The target is the KH-like domain of the GTPase Der from Acinetobacter baumannii.

Target sequence: LKVSPAKLTQILNDATDQHQPPTVQGRRIKMRYAHMGGQNPPTIVIHGNKVDKTPADYRRYLENVFRKVYKLEGTPVKIEFKTSE

Starting antibody Fv, with its heavy chain (HC) and light chain (LC) each numbered sequentially: VH: EVQLVQSGAEVKKPGASVKVSCKASGYTFLEHYVHWVRQAPGQGLEWIGGILAAVSLAKYRQKFQGRVTMTADTSTSTVYMELSSLRSEDTAVYYCARLKSYVESGRQYRYLDVWGQGTLVTVSS VL: DVQVTQSPSSLSASVGDRVTITCRSSQSILNDKGNTHLSWYLHKPGKAPQLLIYEISNRASGVPDRFSGSGSGTDFTLTISSLQPEDFATYYCMQYLGGLITFGQGTKVEIK

A model of the two together, with the target as the first chain:
């Protein structure tokens, strides 16, 4: 699976519009953009503010969105978060 | 060519339900929202809700919450809108439309670029 | 919820006239990524709505350059520089924010 950063970011933005990330310490987790990180398993790296604080249930929501869009049922999809300053 | 083709006109009595279909072709169905918009006689366009097809996850305008259900069938690239407990004021032409969504040069874009032909739903006693 | 109000509700004009329609939102529609999703549609009886302008000022494919859009914050404008016979229709602005859509109430442009 190889997907451009623009396409992954499109899907991320649609997913977060549909179901907004939770607040942490009075501030909302902000997911800014995404890109591929690796292939075995397919890994999507999400950059943003406080993204390392993302609860497990929201991480599973994003994994499910990407799995379904790219038809990866039965394949683990890994999300890695990188918090920016 | 991107197309949205809707099911045919319906005549219903008050209290019944209607389910309108919207079949998509010419684009990657799982990557886009489909939104539903209606126009009652003499009225403007009214948004009903939208569905993210990949996960069958919908958001609805508050006034329709509890009466509308949107679903997606990925095997046929078809979205459905079901409106229940129909009243005479639900008489309208119902449109599905694709929300074009993309990122280009760091900017997001979102607009309704392709519309279905419309489905007249008439609710009469 | 964001409310969107168009002005005027209707107008009468002649071919060749300059027409200006405004759209005002009840709050800023700038999203958390710095984007404003404001678009304009033309609607004629018996036809599906047609996209004219997206992202405030971009013309959709095939839309003549007599149509232009502008604005920021809460105030947005559609301008038709020289009205043509095919432009008599109802015009709507639309905003998208956070998965929710709001249309303005519409502006009917009629032949004088």
């Amino acid at each position: 699976l190889k997907v451009s950063p623009a396409k992954l970011t499109q899907i991320l933005n649609d997913a977060t519009d549909q179901h907004q990330p939770p607040t942490v310490q009075g501030r909302r987790i902000k997911m800014r953009y995404a890109h591929m990180g690796g292939q075995n398993p397919p890994t999507i790296v999400i950059h943003g503010n406080k993204v390392d604080k993302t609860p497990a249930d929201y991480r599973r929501y994003l994994e499910n969105v990407f799995r379904k869009v790219y038809k990866l049922e039965g394949t683990p999809v890994k999300i890695e978060f990188k918090t920016s300053e | 060519e991107v197309q949205l083709v809707q099911s045919g006109a319906e005549v219903k009595k008050p209290g019944a339900s209607v389910k309108v279909s919207c079949k998509a072709s010419g684009y990657t169905f799982l990557e886009h929202y489909v939104h539903w918009v209606r126009q009652a006689p003499g009225q403007g366009l009214e948004w009903i809700g939208g569905i993210l097809a990949a996960v069958s996850l919908a958001k609805y305008r508050q006034k329709f919450q509890g009466r509308v259900t949107m679903t997606a069938d990925t095997s046929t690239s078809t979205v459905y809108m079901e409106l229940s407990s129909l009243r005479s004021e639900d008489t309208a032409v119902y449109y599905c439309a694709r929300l074009k969504s993309y990122v280009e040069s760091g900017r997001q874009y979102r607009y309704l670029d392709v519309w279905g032909q419309g489905t007249l739903v008439t609710v009469s006693s | 919820d964001v409310q969107v109000t168009q002005s005027p509700s209707s107008l009468s004009a002649s071919v060749g006239d300059r027409v200006t329609i405004t759209c005002r939102s009840s709050q800023s529609i700038l999203n958390d990524k710095g984007n404003t999703h404001l678009s304009w549609y033309l609607h004629k009886p018996g036809k599906a709505p047609q996209l004219l302008i997206y992202e405030i000022s971009n013309r959709a494919s095939g839309v003549p350059d007599r149509f232009s859009g502008s604005g920021s914050g809460t105030d947005f404008t559609l301008t038709i520089s020289s009205l043509q016979p095919e432009d008599f229709a109802t015009y709507y602005c639309m905003q998208y924010l956070g998965g929710l859509i709001t249309f303005g109430q519409g502006t009917k442009v009629e032949i004088k």

All structures and binding effects described here are predicted by computation, not measured in a laboratory.

## Mutant 1: HC L30W + R110N

In the starting design, which serves as the reference, HC L30 rests against target V69, while HC R110 lies against target N13 and forms salt bridges with D14 and D17. Is the interaction likely to be reinforced by HC L30W + R110N?

No, it is likely undermined. The antibody adopts a different pose, with HC W30 grazing target K2 and HC N110 hydrogen bonding to target Q10. Losing contact with both aspartates may be costly, but the two substitutions cannot be judged separately.

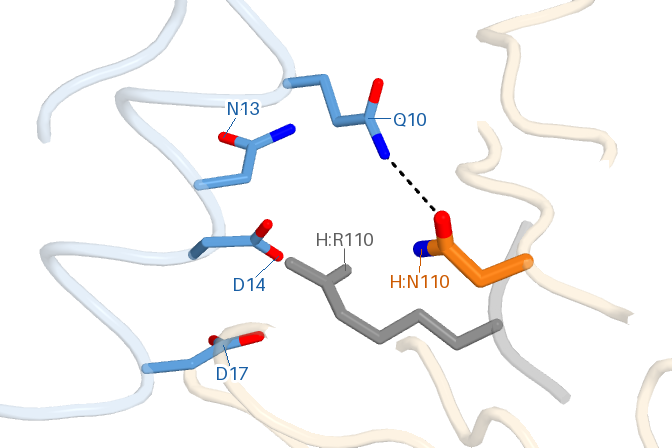
HC R110N near target Q10, N13, D14 and D17, with the old side chain gray, the new one orange and target residues blue. Dashes in these pictures mark polar contacts in a single prediction; the text follows the consensus of the predictions, so the two can differ.

## Mutant 2: LC G98E

LC G98 only brushes target D17. Does LC G98E improve predicted binding, or is it a liability?

Neither; it is computed to be neutral, so the reference stays. The glutamate forms a salt bridge with R28 in a target loop, and HC V55 gains contact with target N64. The new charge pair may only just repay the cost of displacing water.

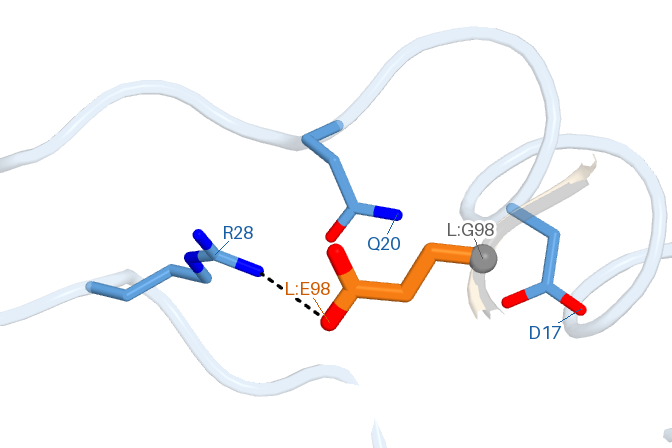
LC G98E with target D17, Q20 and R28.

## Mutant 3: HC R110H + LC G98E

HC R110 pairs with target D14 and D17, the latter also lightly touched by LC G98. What consequence does HC R110H + LC G98E have for binding?

Predicted binding becomes weaker. LC E98 again reaches target R28, but HC H110 offers only a hydrogen bond to target D14. Since LC G98E is neutral alone, the histidine is the likelier cause, perhaps because it does not span both aspartates here.

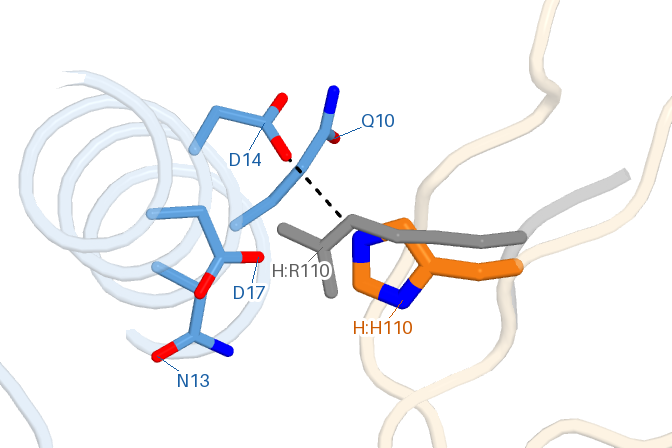
HC R110H with target Q10, N13, D14 and D17.

## Mutant 4: HC S101R + Y102L

HC S101 hydrogen bonds to target D14 and, through its backbone, to target Q10, which HC Y102 skims. Is HC S101R + Y102L likely to reinforce the interaction?

No, it likely leaves it as is, and the pair is not kept. HC R101 contacts target Q10 and forms a salt bridge with D14, while HC L102 has no lasting contact. The pose shifts and HC E31 loses its salt bridge to target K7, so gains and losses may cancel.

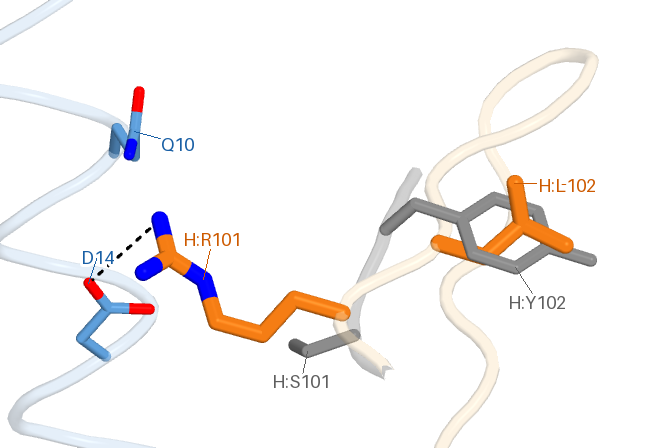
HC S101R + Y102L with target Q10 and D14, the old binder overlaid on the new pose.

## Mutant 5: LC G99K

LC G99 makes only slight contact with target D17. Is LC G99K expected to improve binding, or to be a liability?

It is predicted to be a large liability. The lysine lies against target D17 and Q18 and hydrogen bonds to their backbone, but HC L30, E31 and Y33 lose contacts with target V69, Q10 and Q18, respectively. Fitting a long side chain where there was none may unsettle the heavy chain's fit.

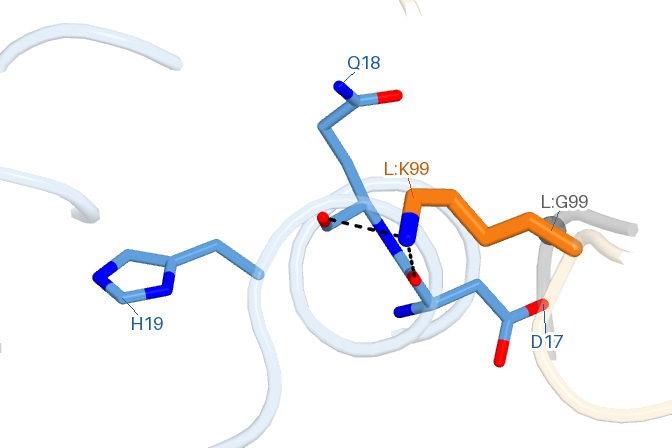
LC G99K with target D17, Q18 and H19.

## Mutant 6: HC S101Q

HC S101, in CDR-H3, makes hydrogen bonds with target Q10 and D14. What does HC S101Q do to binding?

Predicted binding becomes much weaker. The complex cannot be modelled reliably, so no contacts are available to explain why. Keeping a neutral, polar side chain here is apparently not enough.

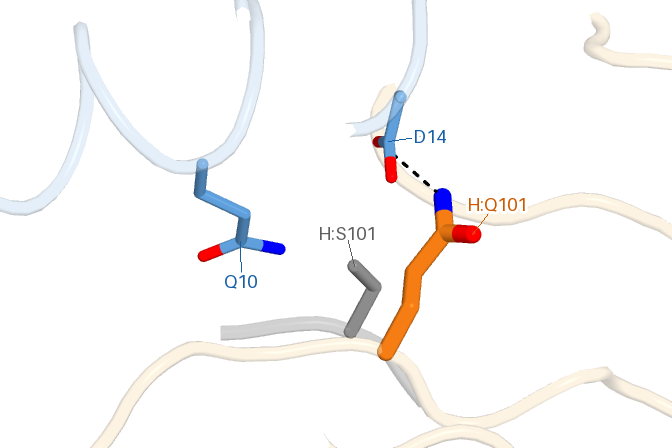
HC S101Q with target Q10 and D14.

## Mutant 7: HC H32Q + LC Y96H

HC H32 grazes target Q10, while LC Y96 sits against target D17 and hydrogen bonds to it. Is the interaction likely to be reinforced by HC H32Q + LC Y96H?

No, it is likely undermined slightly. HC Q32 makes no consistent contact, LC H96 scarcely reaches target D17, and HC L30 and E31 also lose contacts. Histidine may be too short to replace the tyrosine's bond, though a disturbed CDR-H1 could equally be responsible.

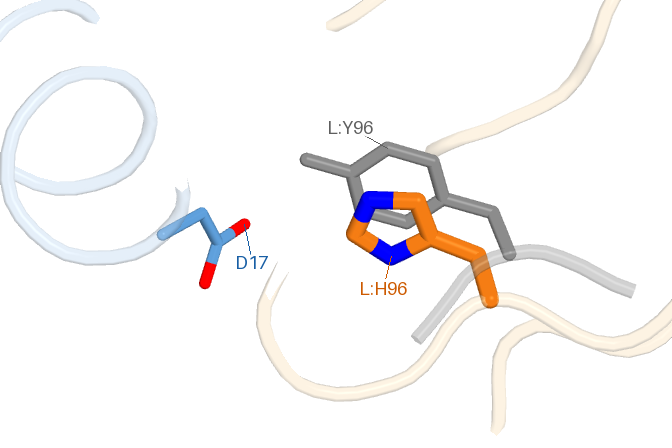
LC Y96H with target D17.

## Mutant 8: LC Y96R

LC Y96, in CDR-L3, is an uncharged hydrogen bond partner for target D17. Does LC Y96R help or hinder predicted binding?

Neither; the computed effect is neutral, and the starting design remains the reference. LC R96 forms a salt bridge with target D17, while HC R110 loses its own bridge to that residue. One arginine seems to take over from the other without net benefit.

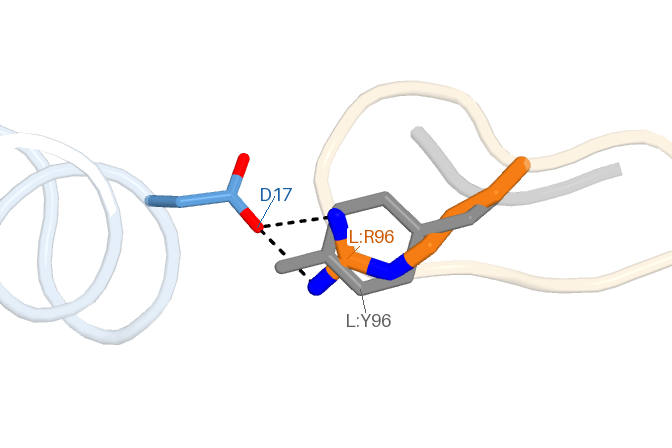
LC Y96R with target D17.

## Mutant 9: HC R110D

HC R110 touches target N13 and bridges D14 and D17, which lie about one helical turn apart. What consequence does HC R110D have for binding?

Binding is predicted to become far weaker, and no dependable pose emerges. A likely reason is that a short, negative side chain both gives up the bonds to these aspartates and repels them.

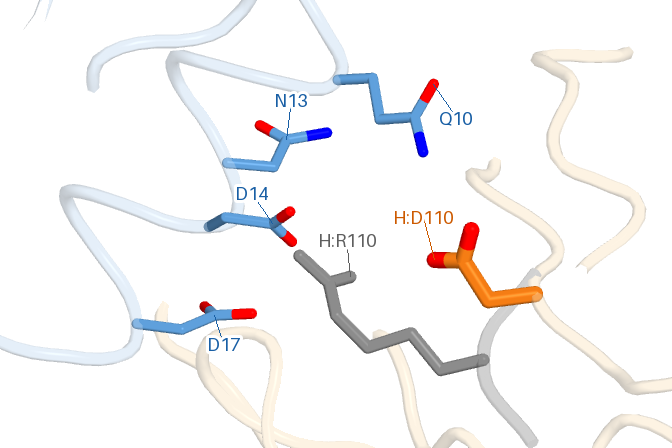
HC R110D with target Q10, N13, D14 and D17.

## Mutant 10: HC Q108E

HC Q108, in CDR-H3, rests against target N13. Is HC Q108E likely to reinforce the interaction?

Yes, it likely does, and this mutant becomes the reference. HC E108 keeps the contact and adds a hydrogen bond to target N13. That bond may help, but the glutamate also sits near the like charge of target D17, and HC S101 loses its bond to target D14, so the contacts explain the gain only partly.

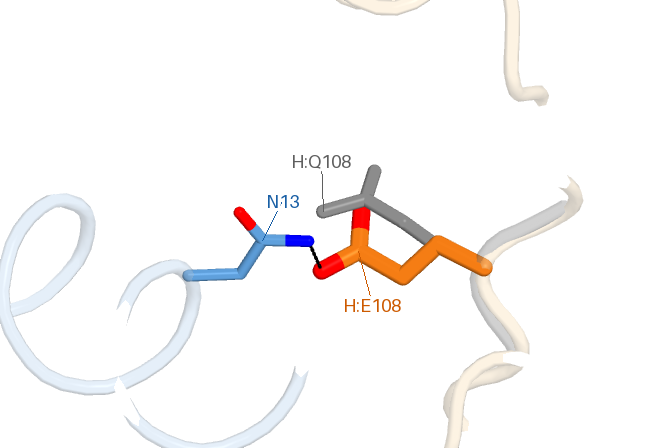
HC Q108E with target N13.

## Mutant 11: HC E108Q + R110H

HC E108 hydrogen bonds to target N13, while HC R110 bonds to that residue's backbone and pairs with target D14 and D17. Does HC E108Q + R110H improve predicted binding, or is it a liability?

It is a major predicted liability, leaving no trustworthy pose to inspect. This mutant amounts to the starting design with HC R110H alone. As in mutant 3, a shorter, mostly uncharged histidine seems a poor replacement for arginine in these surroundings.

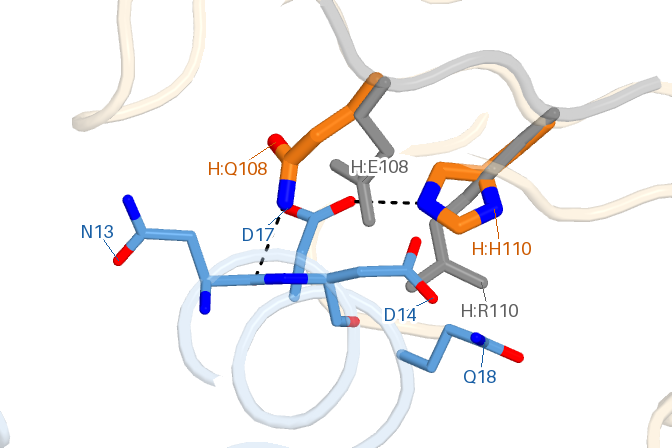
HC E108Q + R110H with target N13, D14, D17 and Q18, the old binder overlaid on the new pose.

## Mutant 12: HC L57N

HC L57, in CDR-H2, lies against target Q18 and Y61, and its backbone hydrogen bonds to that glutamine. How does HC L57N affect binding?

Predicted binding is essentially unchanged, so the leucine stays. HC N57 still touches target Q18 and now hydrogen bonds to target H19. This polar contact may compensate for the lost backbone bond and the lost packing against target Y61.

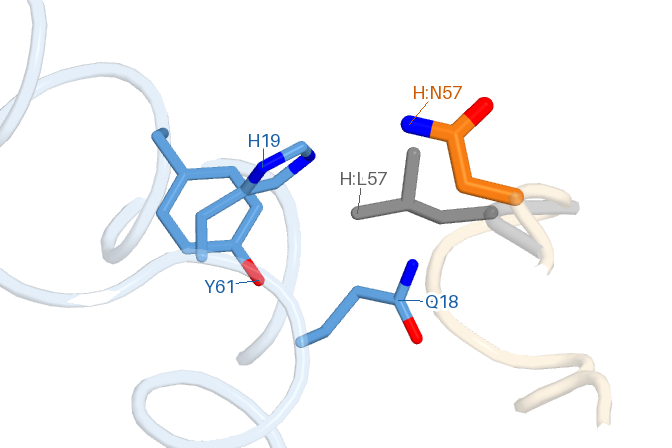
HC L57N with target Q18, H19 and Y61.

## Mutant 13: HC E108Q + R110Y

In the reference, HC E108 bonds to target N13 close to D17, and HC R110 forms salt bridges with target D14 and D17. Is the interaction likely to be reinforced by HC E108Q + R110Y?

Yes, it is likely reinforced, and this mutant becomes the reference. HC Y110 hydrogen bonds to both aspartates and to the backbone of target D14. HC Q108 holds target N13 without charge repulsion, HC S101 regains its bond to target D14, and LC K33 bonds to target N13 and the M31 backbone.

Only HC R110Y now differs from the starting design, so it accounts for the gain over that design. Well-placed hydrogen bonds can apparently serve this acidic patch better than a positive charge does.

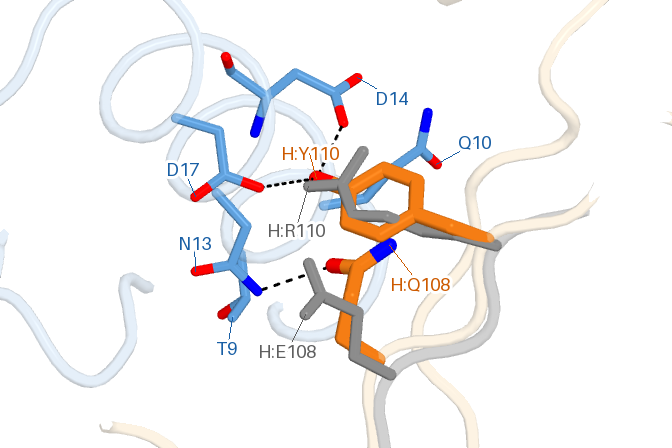
HC E108Q + R110Y with target T9, Q10, N13, D14 and D17.

## Mutant 14: HC Y33A + Y110H

HC Y33 both packs against and hydrogen bonds to target D14 and Q18, while HC Y110 bonds to target D14 and D17. Is HC Y33A + Y110H expected to improve binding, or to be a liability?

Neither; it is predicted to be neutral and is not carried forward. HC A33 has no stable contact, and HC H110 only grazes the aspartates. New contacts from HC L30 and A53 to target K68, and from HC V55 to target A15, may compensate. The contacts do not clearly explain why histidine is tolerated here but apparently not in mutants 3 and 11.

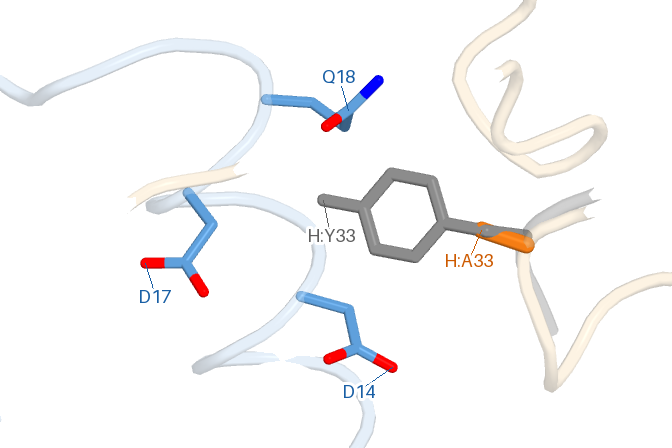
HC Y33A with target D14, D17 and Q18.

## Mutant 15: HC E31Y + S101Y

HC E31 forms a salt bridge with target K7, touches I11 and bonds through its backbone to Q10. HC S101 bonds to target Q10 and D14. What consequence does HC E31Y + S101Y have for binding?

Predicted binding becomes much weaker, with no reliable model of the complex. Removing the charge pair or crowding the target helix with aromatic rings could be responsible, and neither substitution can be singled out.

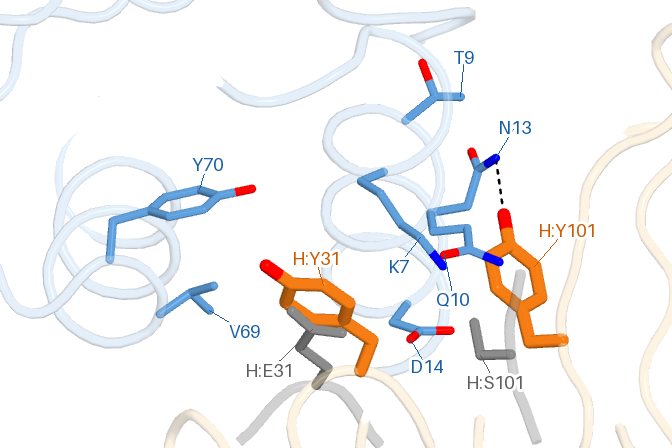
HC E31Y + S101Y with target K7, T9, Q10, N13, D14, V69 and Y70.

## Mutant 16: HC L30N + Y33I

In CDR-H1, HC L30 touches target V69, and HC Y33 makes packing contacts and hydrogen bonds with target D14 and Q18. Is HC L30N + Y33I likely to reinforce the interaction?

Yes, it likely does, and both substitutions enter the reference. HC N30 hydrogen bonds to the backbone of target K68, and HC I33 rests against target D14. HC V55 gains contact with target N64, while HC L52 leaves target D14. The new bond and the smaller side chain at HC 33 may seat the loops better, though neither substitution is tested alone.

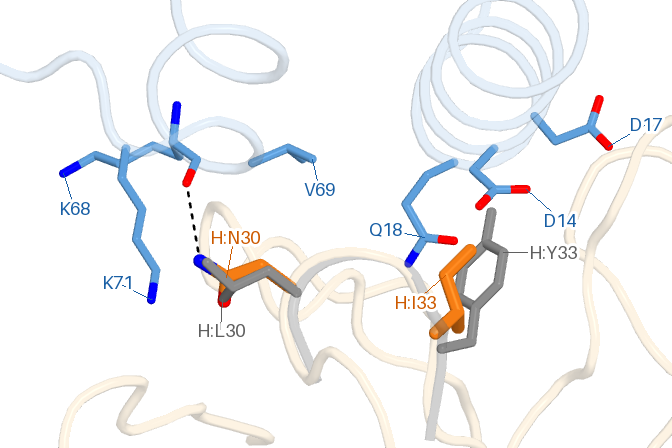
HC L30N + Y33I with target D14, D17, Q18, K68, V69 and K71.

## What the predictions favor

Mutant 16 is the best design overall. It carries HC L30N + Y33I + R110Y and is predicted to bind far better than the starting design, with a confidently modelled interface.

Final sequence: VH: EVQLVQSGAEVKKPGASVKVSCKASGYTFNEHIVHWVRQAPGQGLEWIGGILAAVSLAKYRQKFQGRVTMTADTSTSTVYMELSSLRSEDTAVYYCARLKSYVESGRQYYYLDVWGQGTLVTVSS VL: DVQVTQSPSSLSASVGDRVTITCRSSQSILNDKGNTHLSWYLHKPGKAPQLLIYEISNRASGVPDRFSGSGSGTDFTLTISSLQPEDFATYYCMQYLGGLITFGQGTKVEIK

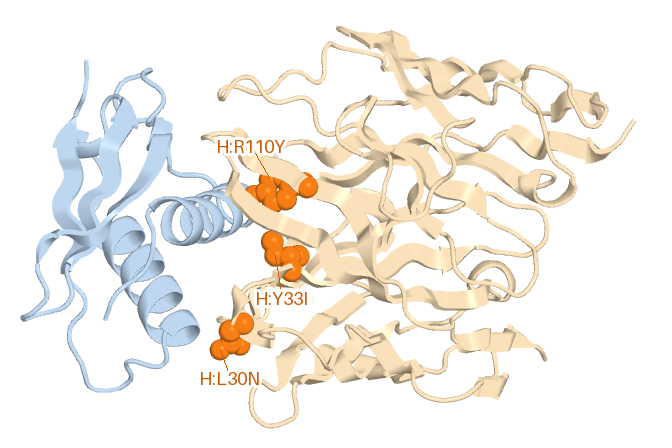
The whole final complex, with the target pale blue, the binder pale orange and side chains that differ from the start as orange spheres.

The predictions favor a binder that follows the polar face of the target helix through Q10, N13, D14, D17 and Q18. Its aspartates suit hydrogen bond donors: tyrosine at HC 110, serine at HC 101, and tyrosine or arginine at LC 96. HC Q108 and LC K33 supply polar partners for target N13, and acidic HC E31 and LC D32 meet target K7 and R28, respectively.

Aliphatic side chains surround these bonds, with HC V103 on target A6, T9 and Q10, HC L52 and L57 on target Q18, and HC V55 on target N64, V65 and K68. Asparagine at HC 30 and isoleucine at HC 33 are favored as a pair.

The predictions argue against aspartate and, in most settings tried, histidine at HC 110, as well as lysine at LC 99, glutamine at HC 101, and tyrosines at HC 31 and 101 together. New salt bridges bring no clear predicted gain here, so each added contact should be weighed against those it displaces.